# Design review of a minibinder against YtcD

The target was the putative HTH-type transcriptional regulator YtcD from Microbacteriaceae.

Target sequence: MSTDLNSIKERIQATDRDVFFSVLSHIGDKWSLVLLGVLSREPMRYTQLVERIPKISRRMLTVTLRQLERDGLIERVVHAETPPWFEYALTELGQTLIVPVRALADWTLDNIDLIIEKRAAYDRENPST

Starting binder sequence: ASEEEKRRRVLAAAREVERNFERAARGELTLDEVYEKFKELKPKLPTPEEREKLTSYFEYYFGKFTEQ

Co-folded model of the target and the binder:
Amino acid sequence: MSTDLNSIKERIQATDRDVFFSVLSHIGDKWSLVLLGVLSREPMRYTQLVERIPKISRRMLTVTLRQLERDGLIERVVHAETPPWFEYALTELGQTLIVPVRALADWTLDNIDLIIEKRAAYDRENPST
Amino acid sequence: ASEEEKRRRVLAAAREVERNFERAARGELTLDEVYEKFKELKPKLPTPEEREKLTSYFEYYFGKFTEQ
């Protein structure tokens, strides 16, 4: 709808565009999506995240956690024990991001069989070598 | 083993974890290497209680490392 597209353009121009696109990129970033999904169920310690997501490197996990924390989507919940330790948890803001993320995932799952069939039909009509 | 012996073993292992994070801060180790060294150290502690305490120390030092 043209009015909605023009409104979005105007709103983007009226804000910090670098921050806007950085936050939006989390929806397309594999590790951000995985972390948000895992944390949407319960808070987790760093070592629990490593065990839950064995394919992520420690460096990439740390970078992704820092990025999500910097944007206020996750936070550290500190437990005052000996030694002190903490868990990562979604913030209230981060919880609101789950809604659009889930909607995209649901759309993909609802349409995946059709997409697979369309891909197969395309590949039959456009064979490589 | 007494509670003091358990505490001494955990603290010695925790100091090694701390030193490995310091090496990572200097660029001498990657975080993957620090984690792997922690995994190698953990089973040297004889009880699940000691291993859990070391895990808490690992996460404490990880938290300090990322505050920079």

All structures and outcomes described here were predicted by computation and assessed at the binding interface, not measured.

## The contact with target R76 and F86

The first variant carried G63L, in the binder's third helix, and predicted binding was essentially unchanged. The glycine backbone had formed a hydrogen bond with target R76, whereas leucine packed against target R76 and F86. Binder D32 and T66 picked up contacts with target S57 and T62, respectively, but T66 lost its hydrogen bond to R76. These gains and losses may have cancelled out. The starting design remained the reference, the best design so far and the basis for the next variant.

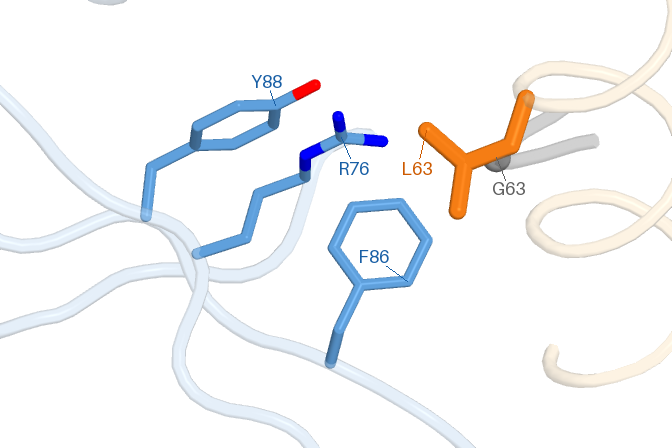
G63L beside target R76, F86 and Y88, with the old side chain in gray, the new one in orange and target residues in blue. Here and below, any dashes link polar atoms that lie close in one sampled model; only those that persist from model to model count as bonds in the text.

## The surface around target R45, V50 and R58

Y35L, in the second helix, greatly reduced predicted binding. The tyrosine had rested against target V50 and R58, and with leucine the binder could not be placed on the target with confidence. An aromatic ring offers a broad face to both a valine and an arginine, and the shorter leucine probably could not span the two. Y35 was retained.

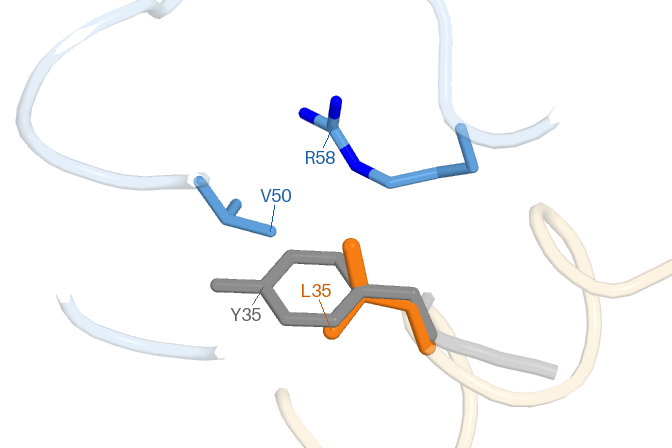
Y35L with target V50 and R58.

Predicted binding also fell sharply with F65E, in the third helix. The phenylalanine had made no consistent contact with the target, and the variant had no reliable bound arrangement, so contacts did not explain the loss. One possibility is that F65 supported the binder's own hydrophobic packing, where a charge would be costly. The substitution was discarded.

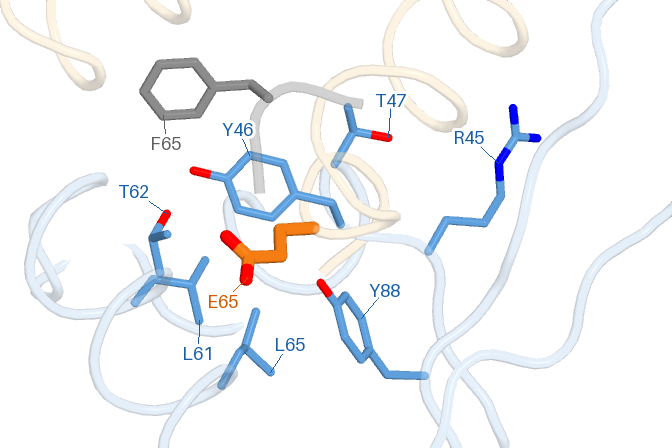
F65E superimposed on the reference pose, near target Y46, T47, T62 and L65.

With E52W, earlier in the same helix, predicted binding was reduced. The glutamate had formed a salt bridge with target R45, while the tryptophan variant's placement was uncertain. A bulky, neutral ring cannot reproduce that charge pairing, which may account for the result. The reference kept E52.

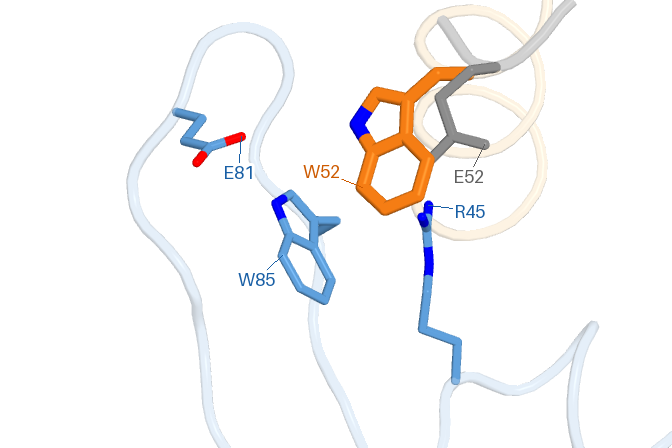
E52W beside target R45, E81 and W85.

Reversing a charge in the second helix with D32R caused a large reduction in predicted binding. The aspartate had packed against target R58, formed a salt bridge with its side chain and hydrogen-bonded to its backbone. No dependable complex emerged with arginine, which was probably repelled by target R58 and neighbouring R59. It was not carried forward.

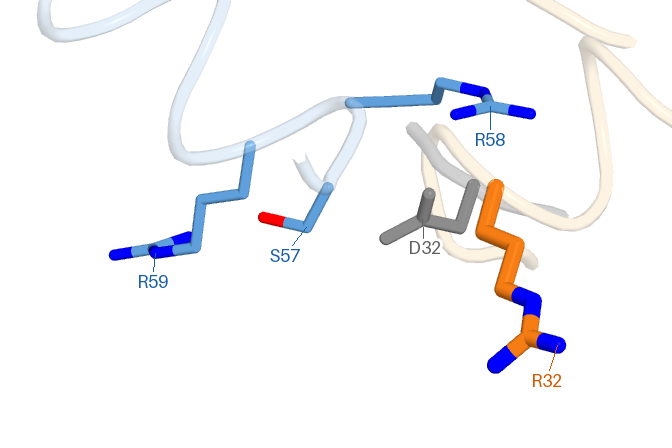
D32R with target S57, R58 and R59.

## The patch at target Y46 and T62

F62Y, in the third helix, improved predicted binding. Phenylalanine had packed against target Y46 and T62. Tyrosine preserved both contacts, reached target F86 and added a hydrogen bond to T62. The hydroxyl seemed to suit a site where a ring could lie against the target while also meeting a polar partner. This variant became the reference.

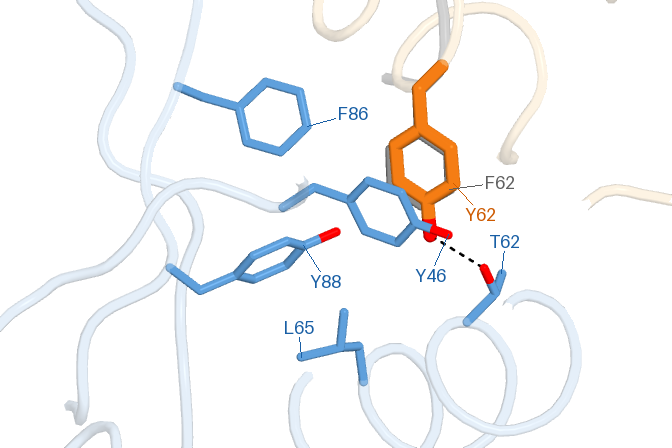
F62Y among target Y46, T62, L65, F86 and Y88.

## The second helix and target R58

Y35R strongly reduced predicted binding relative to the new reference. Where tyrosine had covered target V50 and R58, arginine left the binder without a well-defined position. It would have brought a positive charge close to R58, but neutral leucine had also fared badly, so loss of the ring was the likelier common cause. Tyrosine stayed.

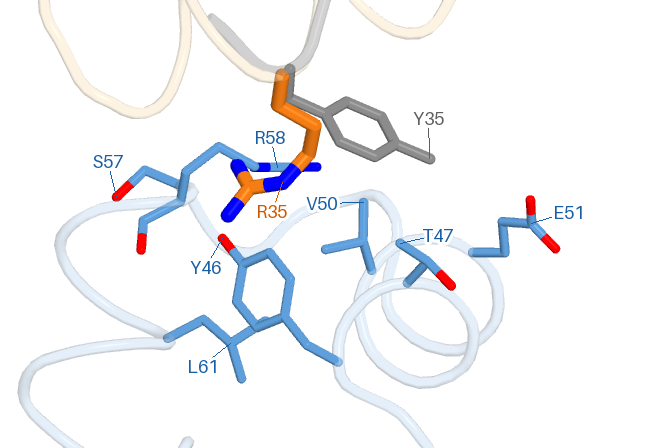
Y35R overlaid on the reference pose, with target residues including V50, E51 and R58.

The next variant combined L31I, D32A, F58M and G63A, and its predicted binding was greatly reduced. In the reference, binder L31 lay against target R58 and T62, binder D32 engaged target S57 and R58, and binder F58 covered target Y46 and T47. Binder G63 only grazed target R76 and F86. The variant could not be positioned reliably. Removing a carboxylate and an aromatic ring could each have mattered, but no substitution was isolated, and none was kept.

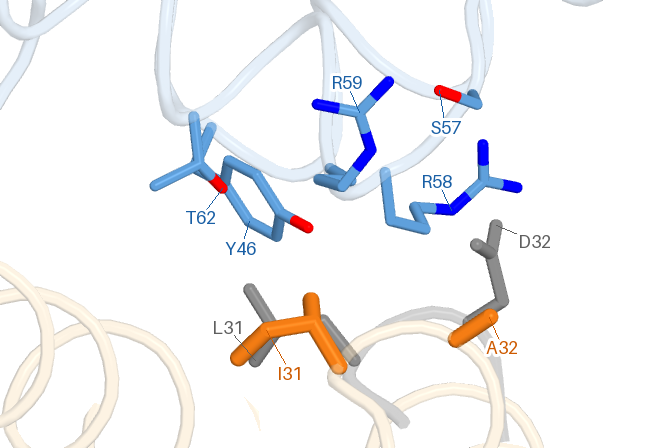
L31I and D32A near target Y46, S57, R58, R59 and T62.

D32E alone left predicted binding about the same. The longer glutamate still packed against target R58 and hydrogen-bonded to its backbone. It gave up the salt bridge and the contact with target S57, but gained a hydrogen bond to the backbone of target R59. Either acid therefore appeared able to serve this stretch of the target. The reference still carried D32.

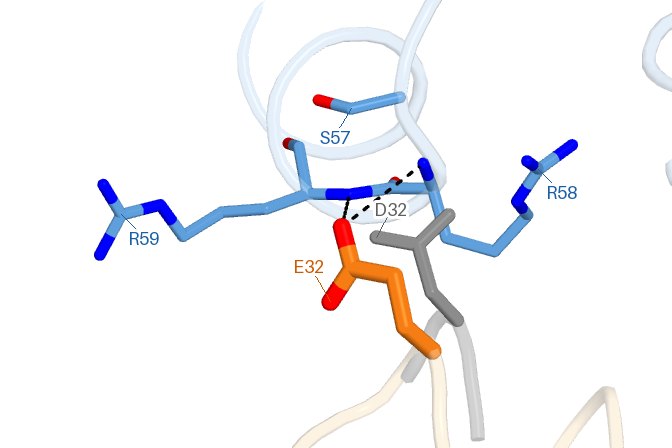
D32E alongside target S57, R58 and R59.

## Both helices, from target R58 to R76

Together, D32E, K42L, G63L and E67D improved predicted binding. Binder E32 held the packing and backbone hydrogen bond at target R58, without the salt bridge, and binder position 42 had no stable target contact before or after. L63 packed against target R76 and F86, which glycine had hardly reached. D67 formed salt bridges with target R66 and R76, where E67 had found no lasting partner.

Elsewhere, binder E59 gained contact with target F86 and binder T66 with target T62, while binder Y60 lost target P83 and P84 and binder Y62 lost F86. The new salt bridges were a plausible source of the gain, since D32E and G63L had each been neutral in earlier backgrounds, but neither E67D nor K42L was tested alone. All four substitutions entered the reference.

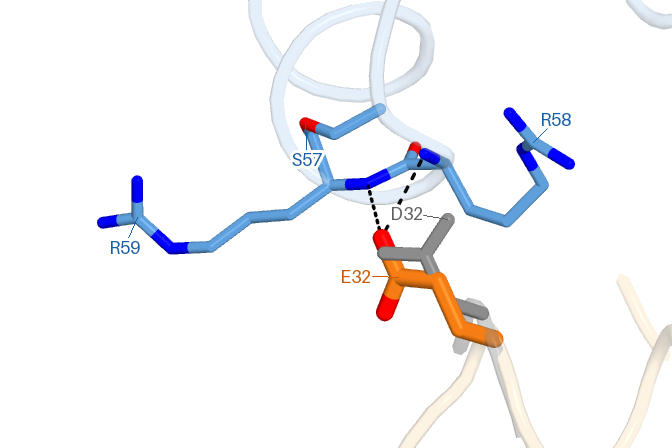
D32E, one substitution in the combined variant, with target S57, R58 and R59.

Predicted binding was effectively unchanged by P43A, in the second helix. Neither proline nor alanine engaged the target steadily. Binder E32 gained a salt bridge with target R58, and binder K53 lost its packing against target P83. Alanine generally suits a helix better than proline, but no benefit showed at the interface, and P43 was retained.

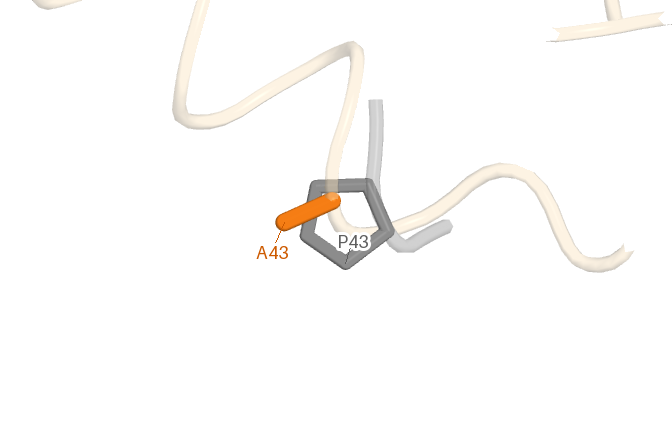
P43A in the binder, with no target residue near enough to be drawn.

Enlarging a third-helix side chain with L63W reduced predicted binding. Tryptophan met target R76 and F86, just as leucine had. The differences lay elsewhere: binder K53 and E59 lost their contacts with target P83 and F86, respectively, while binder E32 and Y60 gained contacts with target S57 and P84. The larger ring may have nudged the helix into a poorer fit, although the contacts did not settle this. L63 stayed.

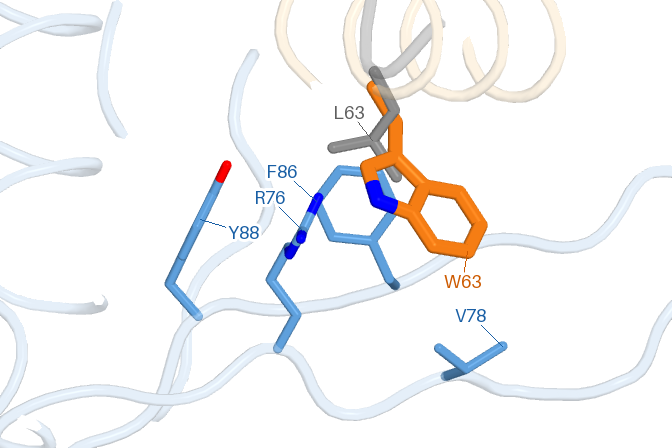
L63W with target R76, V78, F86 and Y88.

## The third helix across target Y46, T47 and T62

Y62N lowered predicted binding. Asparagine still touched target Y46 but lost both the packing and the hydrogen bond that tyrosine had made with target T62. Binder E59 also lost contact with target F86. A polar group apparently was not enough without the reach and surface of the ring, and the reference kept Y62.

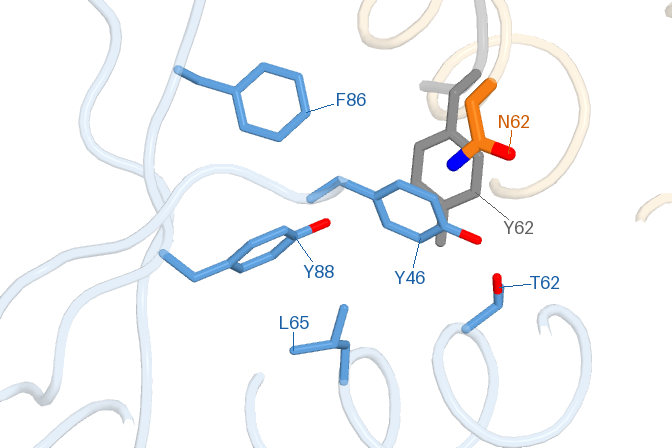
Y62N near target Y46, T62, L65, F86 and Y88.

One helical turn further along, T66V improved predicted binding. Both residues packed against target T62, and a hydrogen bond from the threonine's backbone to target R66 disappeared, so no new contact explained the gain. Valine has nearly the shape of threonine, with a methyl in place of the hydroxyl, and may have been easier to bury against the target. The V66 variant became the reference.

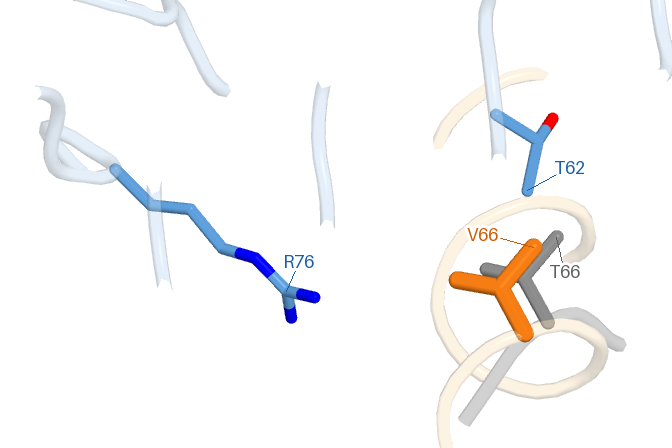
T66V beside target T62 and R76.

When Y62F restored the original phenylalanine, predicted binding was reduced. The ring still lay against target Y46 and T62, but the hydrogen bond to T62 was gone, as was the one from binder E32 to the backbone of target R59. Adding the hydroxyl had helped in one background and removing it hurt in another, which supported a role for its hydrogen bond. Y62 was retained.

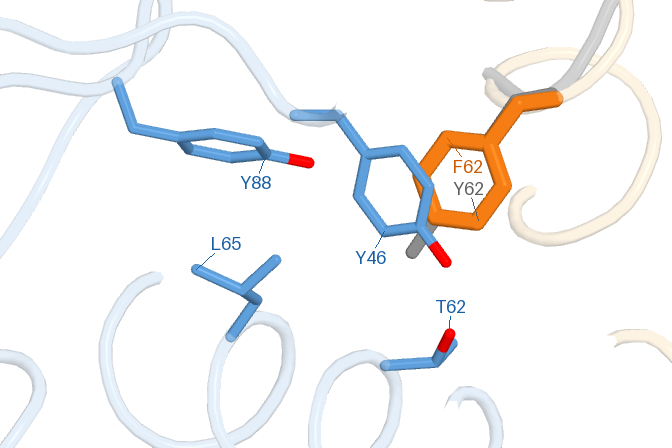
Y62F with target Y46, T62, L65 and Y88.

A variant carrying L31V, F58Y, Y62F and V66E showed a large drop in predicted binding. Binder V31 still met target R58, and binder Y58 still covered target Y46 and T47, but F62 touched only Y46. Binder E66 packed against target T62 and hydrogen-bonded through its backbone to target R66. Binder L63 and D67 both lost their hold on target R76, and binder E32 lost its bond to the target R59 backbone. Y62F probably contributed, given its effect alone, but the shares of the others could not be separated. The set was discarded.

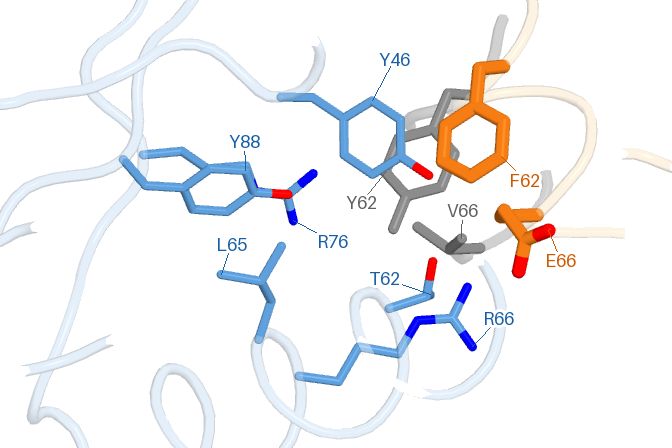
Y62F and V66E among target residues including Y46, T62, R66 and R76.

## The second helix beside target T47 and R58

F38Y made no appreciable difference to predicted binding. Phenylalanine had only brushed target T47, whereas tyrosine packed against it. Binder T55, F58 and E59 already contacted that threonine, so further coverage may have had little to add. The reference kept F38.

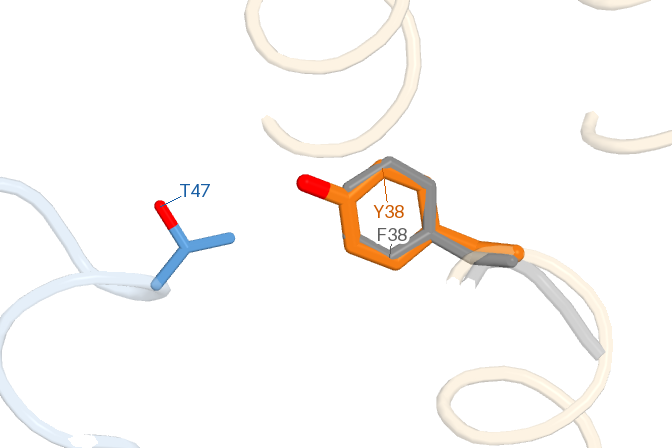
F38Y next to target T47.

Combining E32D, K44Q, Y62V and D67E reduced predicted binding. Binder D32 recovered the contact with target S57 and the salt bridge with target R58, but lacked the bond to the target R59 backbone. Binder position 44 remained without a regular partner, and E67 preserved the salt bridge with target R76. V62 touched target Y46 but no longer reached target T62. New packing of binder L31 against target R59 and binder E59 against Y46 did not compensate. Loss of the tyrosine was a likely cause, in line with the single substitutions there, though it was not isolated. None of these changes was adopted.

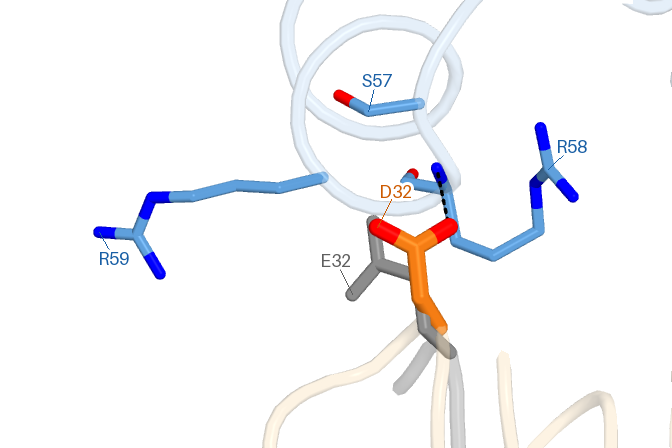
E32D near target S57, R58 and R59.

With L31Y, predicted binding was greatly reduced. Leucine had packed against target R58, whereas the larger tyrosine made only glancing contact. In the third helix, binder D67 gained a salt bridge with target R66 but also came close to the like charge of target E69. The ring may have fitted poorly and shifted how the binder sat on the target. L31 was retained.

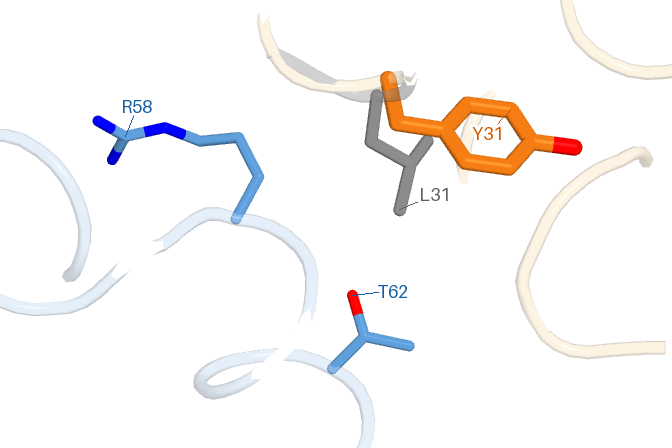
L31Y with target R58 and T62.

## The interface as a whole

The best design was the reference established by T66V, carrying D32E, K42L, F62Y, G63L, T66V and E67D. Its predicted binding was greatly improved over the start, and its interface was modelled with confidence.

Final binder sequence: ASEEEKRRRVLAAAREVERNFERAARGELTLEEVYEKFKELLPKLPTPEEREKLTSYFEYYYLKFVDQ

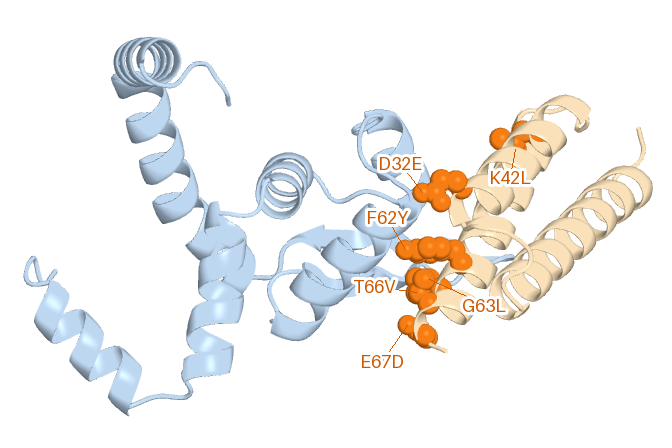
The final complex, with the target in pale blue, the binder in pale orange and the side chains that differ from the start as orange spheres.

On the binder's second helix, the predictions favored surrounding target R58 with a leucine at 31, an acid at 32 and a tyrosine at 35 that also reached target V50. Aspartate and glutamate served about equally at 32, and both hydrogen-bonded to the target backbone. Binder K39 paired with target E51 in the final model, though it was never varied.

On the third helix, the clearest preference was for tyrosine at 62, whose ring packed against target Y46 and T62 while it hydrogen-bonded to T62. Valine was preferred to threonine at 66. Leucine at 63 and aspartate at 67 engaged target R76, although their benefit appeared only within a combined variant. Binder E52 and E59 supplied negative charge to target R45, binder F58 covered target Y46 and T47, and binder K53, S56 and Y57 lay against target P83. Of these last positions, only 52 was tested alone.

The predictions disfavored arginine at binder position 32, leucine or arginine at 35, glutamate in place of F65, and larger aromatic residues at 31, 52 and 63. Every variant that gave up Y62 also had reduced predicted binding. Overall, they favored acids facing the target's arginines, tyrosines at 35 and 62, and moderately sized hydrophobic side chains at 31, 63 and 66.